# H:/L: antibody Fv against UPF0235 protein HND58_16935: working through the interface

The target is UPF0235 protein HND58_16935 from Planctomycetota, possibly just one domain of it. The binder is an antibody Fv; H: marks its heavy chain and L: its light chain, and residues with no prefix belong to the target. Numbering is sequential along each chain, not an antibody scheme. Every structure here, and every gain, loss or tie, is a computational estimate, not a measurement.

Target: MTGGGVISPAEHGVTVRIKAVPGAKRDEIVGVLGDRLKVRVSAPPEGGKANKAICALLAKTLGVKPRDVEIVSGLTNPEKVARVRGIDEATASRYVLGARE

Starting design: VH: EVQLVESGGGLVQPGGSLRLSCAASGYTFTSYGMNWVRQAPGKGLEWMGWINTNSGITIYADSVKGRFTFSLDTSKSTAYLQMNSLRAEDTAVYYCARDYNPTGFDYWGQGTLVTVSS VL: DIQMTQSPSSLSASVGDRVTITCKASQNIYKRLAWYQQKPGKAPKALIYSADKLMSGVPYRFSGSGSGTDFTLTISSLQPEDFATYYCQQAKGSKLTFGQGTKVEIK

This is the structural model for those sequences.
Amino acid sequence: MTGGGVISPAEHGVTVRIKAVPGAKRDEIVGVLGDRLKVRVSAPPEGGKANKAICALLAKTLGVKPRDVEIVSGLTNPEKVARVRGIDEATASRYVLGARE
Amino acid sequence: EVQLVESGGGLVQPGGSLRLSCAASGYTFTSYGMNWVRQAPGKGLEWMGWINTNSGITIYADSVKGRFTFSLDTSKSTAYLQMNSLRAEDTAVYYCARDYNPTGFDYWGQGTLVTVSS
Amino acid sequence: DIQMTQSPSSLSASVGDRVTITCKASQNIYKRLAWYQQKPGKAPKALIYSADKLMSGVPYRFSGSGSGTDFTLTISSLQPEDFATYYCQQAKGSKLTFGQGTKVEIK
């Protein structure tokens, strides 16, 4: 099943598999690419700044608060996993599938 | 250009079954979710549910849960609606509609009429 | 589930009138609301997404406003082709719901 691993159920929410591109001109969701959500952030990777920007971007996209988003895998790797509380798999999938901005 | 075409509507007796098709063209089918919406004669729009065309995950409205099933054939860019245990109140025009930036449906099919009558 | 209450159920108006249709959500849906126009015998057509953003090709006389629970569709100067039924629809919940519709009729 193509793309079936991007969003997975988790306790009290979901996980999101991410491919991060730091140092971009702006923060944006690029789209689903394979089994990962490709995201660009302008923040540099050092000091956790990119991870904070990714969490803020995901929170905005998924309609949750930034405190409900945490990078739980790949803290220093462009291939990351975020845990997102307060949203179910179907709703999160609906928000990211077809995302343009 | 983007097109959605429903087919398979017709006359069916109460308790019967019918399968509707929604053939999509002009875009990458698996990049956009698909909705089913029905409208009884002279009535408003009723959302029936949604399918993730990428993963196959479904959400059903309570009114159809257990009786209706969504499915896909991604090789044909087609969504299906299997309707079982049909009732007179299921008489409606059935539309498929494509998700747009999760807050709307940008393309709709022309609809296909299902009449449930003894 | 999130209920959407539209008002009025119908209205009569003349060409050139400003028409306002409201939609109230039973809970906060932020800006996750769309507006549709439907003419008899035709599929609905999207007008507004994200509460206040105009779909491509929709005339500028249409506008949307609101956030939270209270939303408005405005037609600034009604045209003959605008006599139709209008629906709001929320997309905040996992289950989507439409308002009951507002029929705009010629006076």

In its modelled pose, the starting design sits on the helix residues E89 to Y95 and the nearby loop L97 to R100. H:W50 lies against A90, S93 and R94, with H:I57 and H:I59 beside it on A90. H:S31 shares a backbone-to-backbone H-bond with G98, and H:Y32 H-bonds to R100. On the light side, L:R32 H-bonds to Y95 and lies against it, while the backbones of L:A91, L:K92 and L:G93 H-bond to R94 or Y95. Each mutant below is compared with the template, meaning the best design so far.

## H:N54→H, H:N101→Y, L:R32→I, L:G93→Q

Under these four replacements, predicted affinity for the target goes down, and by a lot. The template stays. In it, H:N54 (CDR-H2) and H:N101 (CDR-H3) make only light contacts, whereas L:R32 (CDR-L1) holds Y95 and L:G93 (CDR-L3) gives a backbone H-bond to R94. The mutant's placement is too uncertain to read new contacts from, and nothing here separates the four changes.

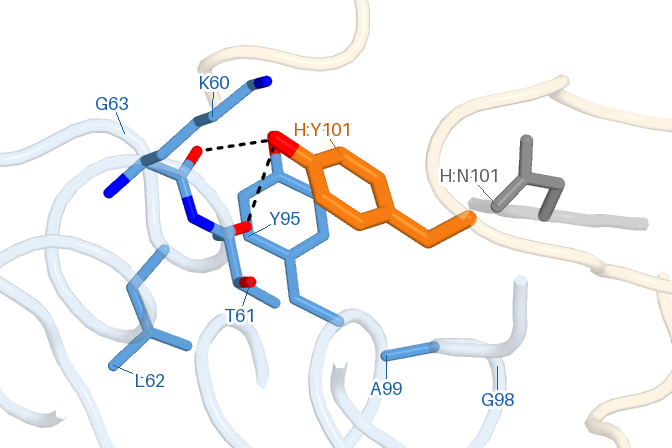
Close-up of H:N101→Y, with the old side chain in gray, the new one in orange and target residues K60, T61, L62, G63, Y95, G98 and A99 in blue. Throughout, dashed lines are the polar contacts of just the one model drawn; some don't hold up in repeat predictions, and the text doesn't count them.

## H:S31→H

It is through H:S31→H that the binder is modified, and its predicted affinity for the target holds steady. The template is unchanged. H:S31, in CDR-H1, loses its backbone link to G98, and the histidine only grazes V32 and L97. L:A91 also drops its H-bond to R94, while L:S94 settles against T91. The contacts don't show clearly why two lost H-bonds cost so little.

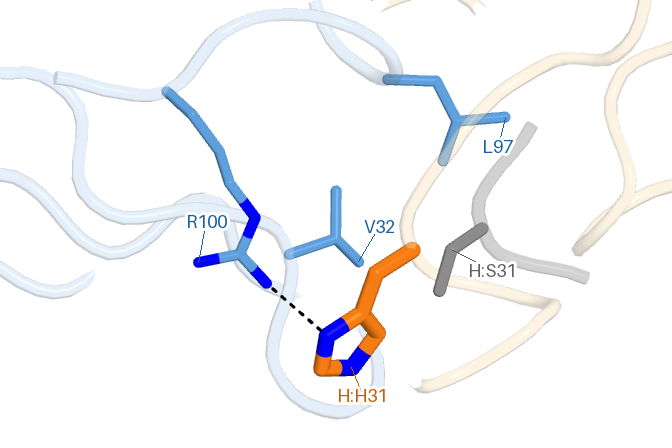
Close-up of H:S31→H with target residues V32, L97 and R100.

## H:S31→L, H:G33→M, H:T53→Y, L:R32→E

Engineered into the template, this set of four is predicted to loosen binding to the target severely, so it is not kept. The template has the H:S31 link to G98, slight contact with L97 from H:G33 (CDR-H1) and H:T53 (CDR-H2), and the L:R32 grip on Y95. The model can't place the mutant reliably. L:R32→E reverses a charge and may contribute, but the blame can't be divided among the four.

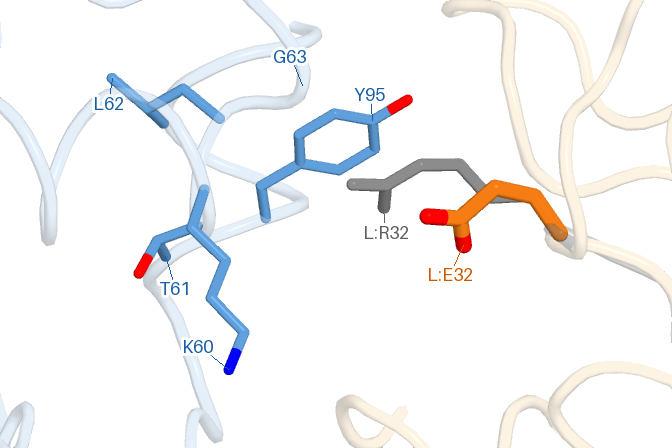
Close-up of L:R32→E, laid onto the earlier design's pose, with target residues K60, T61, L62, G63 and Y95.

## H:N54→T

H:N54→T is worth a look, because it doesn't move predicted binding to the target. The template carries on as is. The asparagine, in CDR-H2, lightly brushes M1, T2, G3, V32 and L97; the threonine keeps only the L97 part. Contacts that light probably contribute little, which would explain the tie.

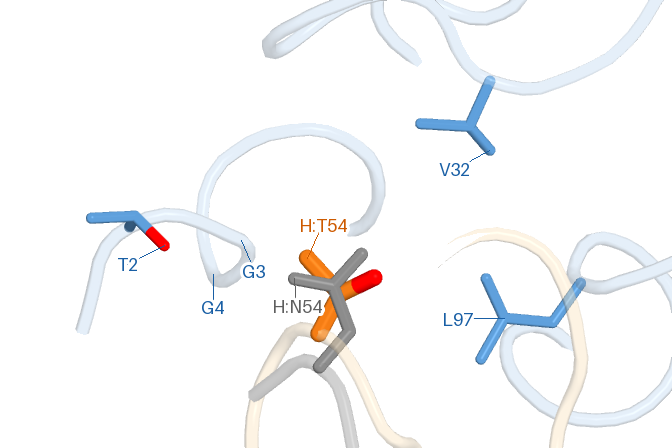
Close-up of H:N54→T with target residues T2, G3, G4, V32 and L97.

## L:R32→N

The sequence containing L:R32→N is predicted to bind the target far more loosely, and the template stays. This mutant isolates the CDR-L1 position. Arginine both H-bonds to Y95 and lies along its ring; with asparagine, the model no longer gives a dependable pose. Asparagine is polar too, but it is shorter and uncharged, so arginine's reach and charge both seem to matter beside Y95.

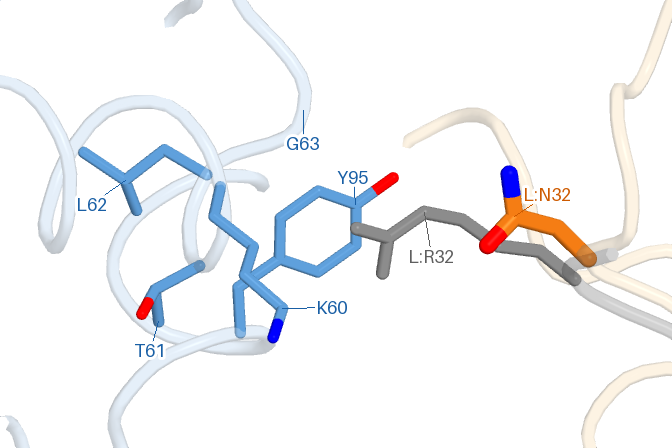
Close-up of L:R32→N, laid onto the earlier design's pose, with target residues K60, T61, L62, G63 and Y95.

## H:N101→K

Seemingly, the H:N101→K variant's predicted affinity for the target, compared with that of the template, is the same. It isn't carried forward. H:N101 sits in CDR-H3 and only skims G98 and R100, and so does the lysine. Putting a positive charge near R100 might be expected to hurt, but with contact this slight the effect appears to be small.

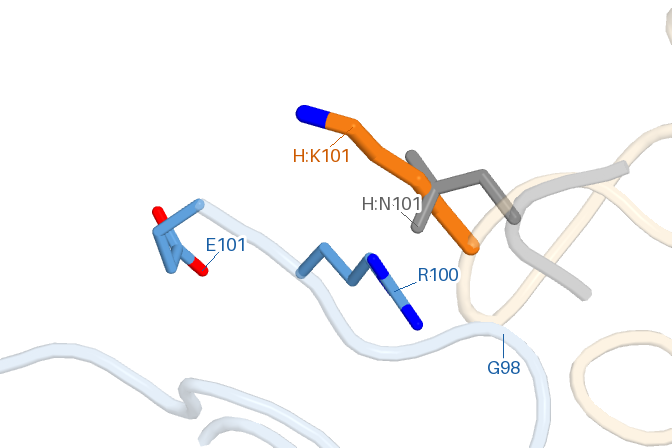
Close-up of H:N101→K with target residues G98, R100 and E101.

## H:N54→G

Under H:N54→G, predicted affinity for the target holds steady, and the template stays put. Glycine removes the CDR-H2 side chain altogether, leaving faint contact with M1 and T2 and none with G3, V32 or L97. As with threonine, the likely reading is that asparagine's light touches carry little weight in this template.

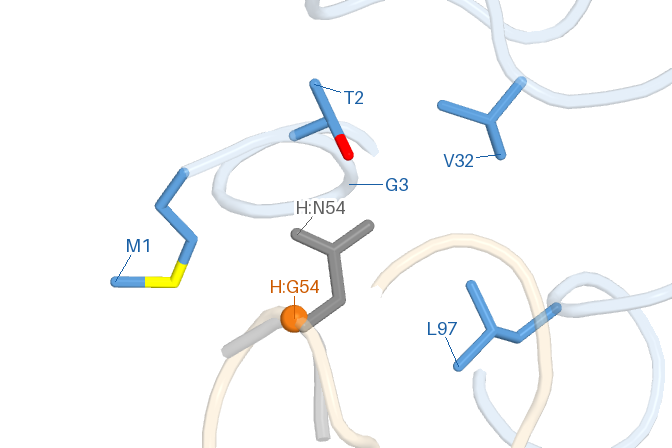
Close-up of H:N54→G with target residues M1, T2, G3, V32 and L97.

## H:G33→I

It is through H:G33→I that the binder is modified, and its predicted affinity for the target rises by a large margin. This mutant becomes the new template. Glycine, in CDR-H1, has no side chain and only skims L97; isoleucine rests against both L97 and R94. H:D99 also gains a salt bridge with R94, and L:G93 adds a backbone H-bond to Y95. In exchange, H:Y32 comes off R100 and L:K92 loses its H-bond to Y95. Filling an empty spot with a greasy side chain is the likely driver.

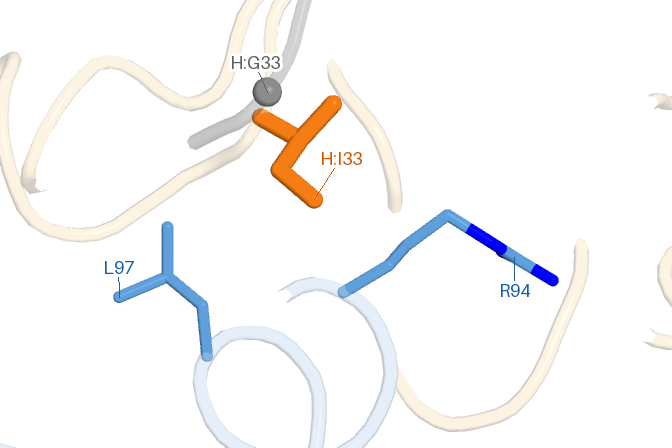
Close-up of H:G33→I with target residues R94 and L97.

## H:T30→S, H:I57→L, L:A91→G, L:K95→L

Engineered into the template, these four replacements are predicted to tighten binding to the target, a plain gain, and all four are carried forward. The direct swaps look quiet: H:S30 (CDR-H1) grazes V32 instead of L97, H:L57 (CDR-H2) still covers E89 and A90, L:G91 (CDR-L3) keeps its backbone H-bond to R94, and L:95 (CDR-L3) has no steady contact either way. The changes are at their neighbors. H:I33 now reaches S93, H:N52 H-bonds to S93, and the H:N54 side chain leaves L97 to H-bond with the backbone of V6. Which replacement earns the gain can't be told.

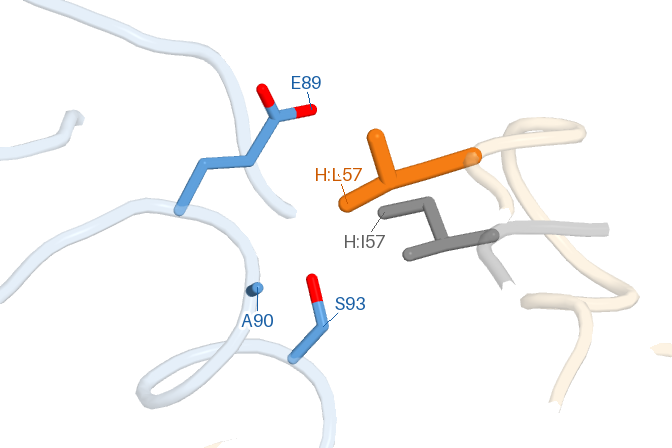
Close-up of H:I57→L with target residues E89, A90 and S93.

## H:D99→Y

H:D99→Y is worth a look, because it impairs predicted binding to the target. The template keeps its aspartate. In CDR-H3, H:D99 forms a salt bridge with R94. Tyrosine still H-bonds to R94 and lies against it, and H:S31 and H:Y100 pick up contacts with V32 and G98, but H:I33 loses S93. The likeliest reason is the missing negative charge opposite R94.

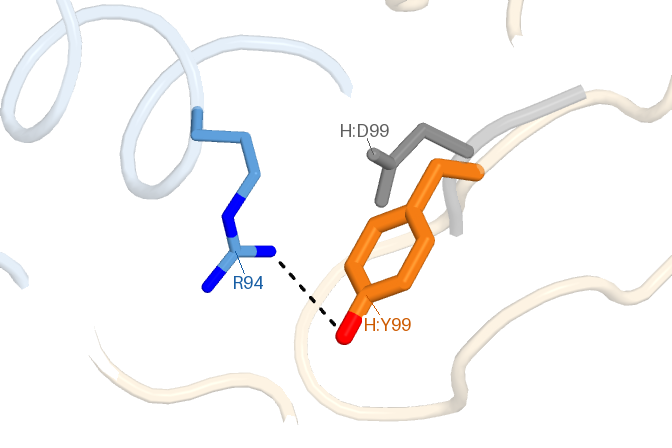
Close-up of H:D99→Y with target residue R94.

## H:Y32→F

The sequence containing H:Y32→F is predicted to bind the target with unchanged tightness, and the template stays. The only difference in this CDR-H1 side chain is the hydroxyl. Both rings sit against G98, so the ring seems to be the useful part. H:Y100 does slip off R100 in this mutant, at no visible cost.

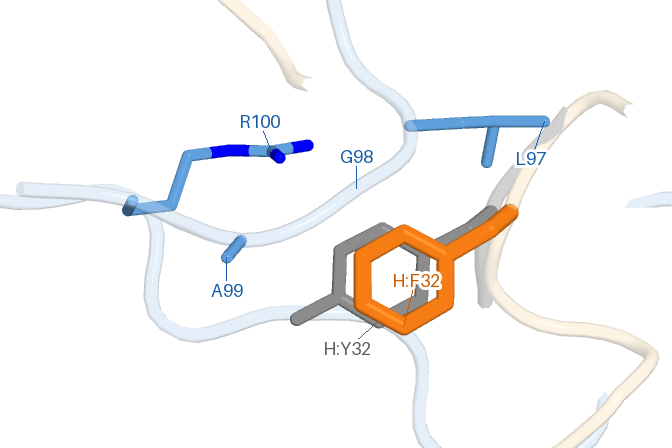
Close-up of H:Y32→F with target residues L97, G98, A99 and R100.

## H:L57→T

Seemingly, the H:L57→T variant's predicted affinity for the target, compared with that of the template, is lower, so leucine remains. In CDR-H2, leucine covers E89 and A90, while threonine only grazes E89. The H:N54 side chain also loses an H-bond to the backbone of G34. A smaller, more polar side chain probably gives up greasy contact with A90.

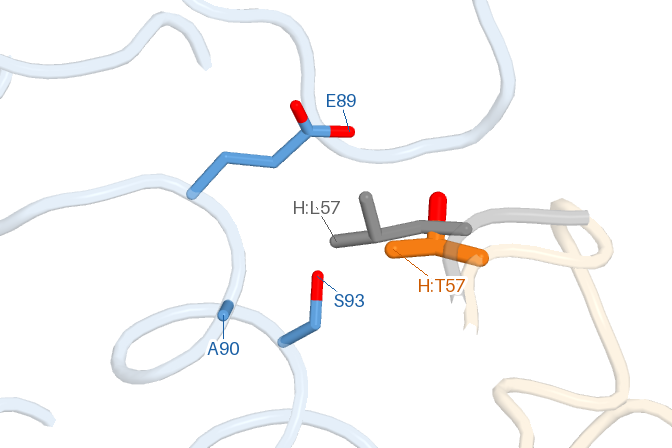
Close-up of H:L57→T with target residues E89, A90 and S93.

## L:L96→Q

Under L:L96→Q, predicted affinity for the target holds steady, and the template is unchanged. Leucine and glutamine, in CDR-L3, both lie against R94. They are similar in size, and that may be what counts here, more than greasiness.

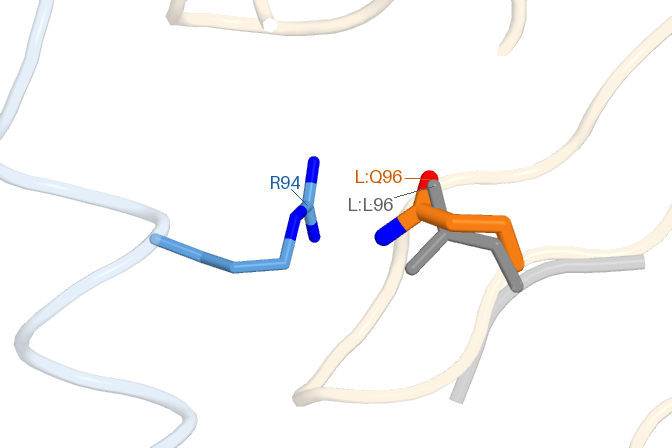
Close-up of L:L96→Q with target residue R94.

## H:L57→R, H:I59→S, L:G91→N, L:L96→I

It is through these four replacements that the binder is modified, and its predicted affinity for the target falls steeply. The template stays. Before the change, H:L57 and H:I59 (both CDR-H2) cover A90, L:G91 (CDR-L3) gives R94 a backbone H-bond, and L:L96 lies on R94. Afterwards the model has no trustworthy placement. Swapping two greasy side chains for polar ones plausibly hurts, but no single change can be blamed.

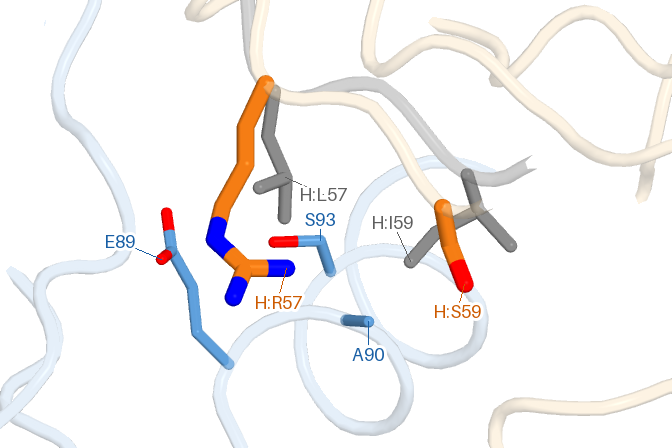
Close-up of H:L57→R and H:I59→S with target residues E89, A90 and S93.

## L:G93→S

Engineered into the template, the L:G93→S mutation is predicted to loosen binding to the target, so glycine stays. In CDR-L3, the backbone of L:G93 H-bonds to both R94 and Y95; serine loses both and just touches R94. New H-bonds from L:R32 to the backbone of T61, and from the backbone of L:K92 to Y95, don't make up for it. Even a small side chain seems to be too much here.

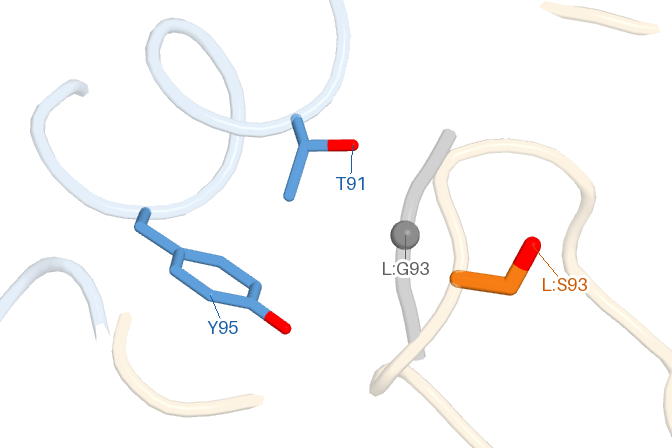
Close-up of L:G93→S with target residues T91 and Y95.

## H:W50→I

H:W50→I is worth a look, because it badly impairs predicted binding to the target. The template keeps its tryptophan, which lies across A90 and R94 from CDR-H2. With isoleucine, the pose is no longer reliable. Isoleucine is greasy too, so what's missing is probably tryptophan's size and broad aromatic face.

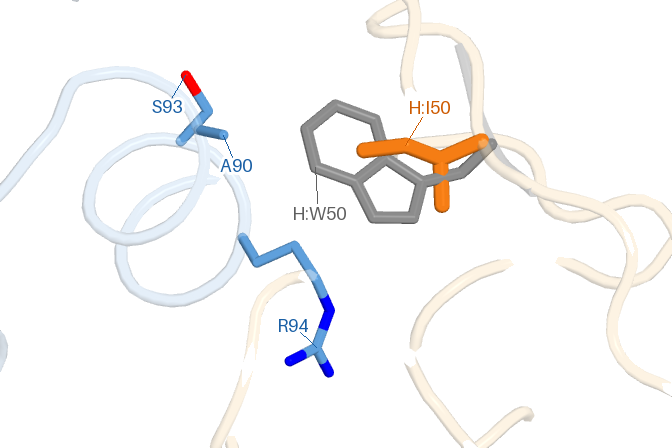
Close-up of H:W50→I, laid onto the earlier design's pose, with target residues A90, S93 and R94.

## H:L57→M, H:Y100→K, L:K53→P, L:S94→R

The sequence containing these four replacements is predicted to bind the target far more loosely, and the template stands. H:M57 still covers E89 and A90, and L:53 (CDR-L2) has no steady contact before or after. H:Y100 (CDR-H3) leaves R100, and its lysine only brushes E101; L:S94 (CDR-L3) leaves A90, and its arginine skims D88 and T91. H:I33 and H:N52 lose S93, and H:N54 loses V6. Two added positive charges near an arginine-rich patch may hurt, though the set can't be untangled.

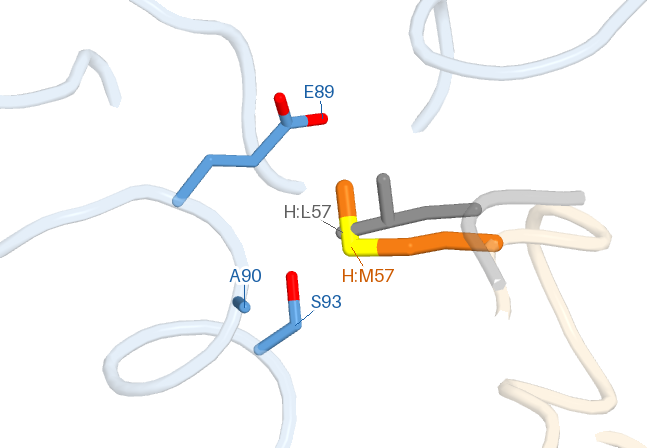
Close-up of H:L57→M with target residues E89, A90 and S93.

## Where the design ends up

The overall best is the template carrying H:G33→I plus H:T30→S, H:I57→L, L:A91→G and L:K95→L. It is predicted to bind far better than the starting design, with a confident modelled interface.

Final design: VH: EVQLVESGGGLVQPGGSLRLSCAASGYTFSSYIMNWVRQAPGKGLEWMGWINTNSGLTIYADSVKGRFTFSLDTSKSTAYLQMNSLRAEDTAVYYCARDYNPTGFDYWGQGTLVTVSS VL: DIQMTQSPSSLSASVGDRVTITCKASQNIYKRLAWYQQKPGKAPKALIYSADKLMSGVPYRFSGSGSGTDFTLTISSLQPEDFATYYCQQGKGSLLTFGQGTKVEIK

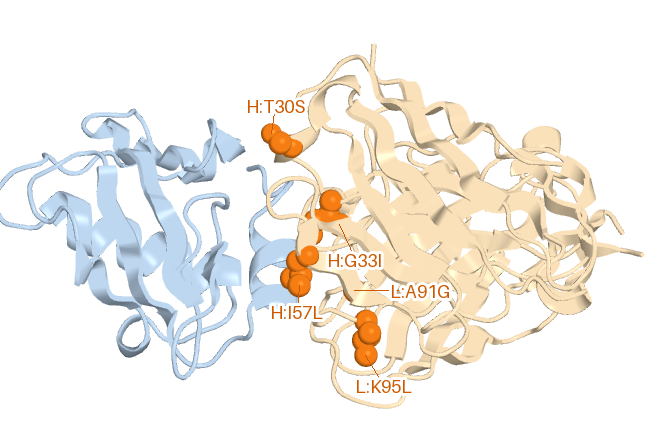
The whole final complex, with the target in pale blue, the binder in pale orange and the side chains that differ from the start as orange spheres.

## What this target wants from a binder

The predictions favor a binder built around R94. Give it a broad aromatic at H:50, a greasy side chain at H:33 that also reaches L97, and a negative charge at H:99. Next door, A90 favors an aliphatic at H:57: isoleucine and leucine both serve, while threonine costs affinity.

On the light side, keep arginine at L:32 for Y95 and glycine at L:93, where the backbone does the bonding. L:96 accepts leucine or glutamine.

H:32 needs its ring but not its hydroxyl. H:31 tolerates histidine and H:101 tolerates lysine, though both were tried only before H:33 was filled. The same goes for threonine or glycine at H:54, and that asparagine has since gained H-bonds to the target's backbone, so its freedom may be gone.

Avoid shrinking H:50, shortening L:32 or adding a side chain at L:93. Be wary of extra positive charge at H:100 or L:94, and of polar swaps at H:59, but those warnings come from combined changes and remain tentative.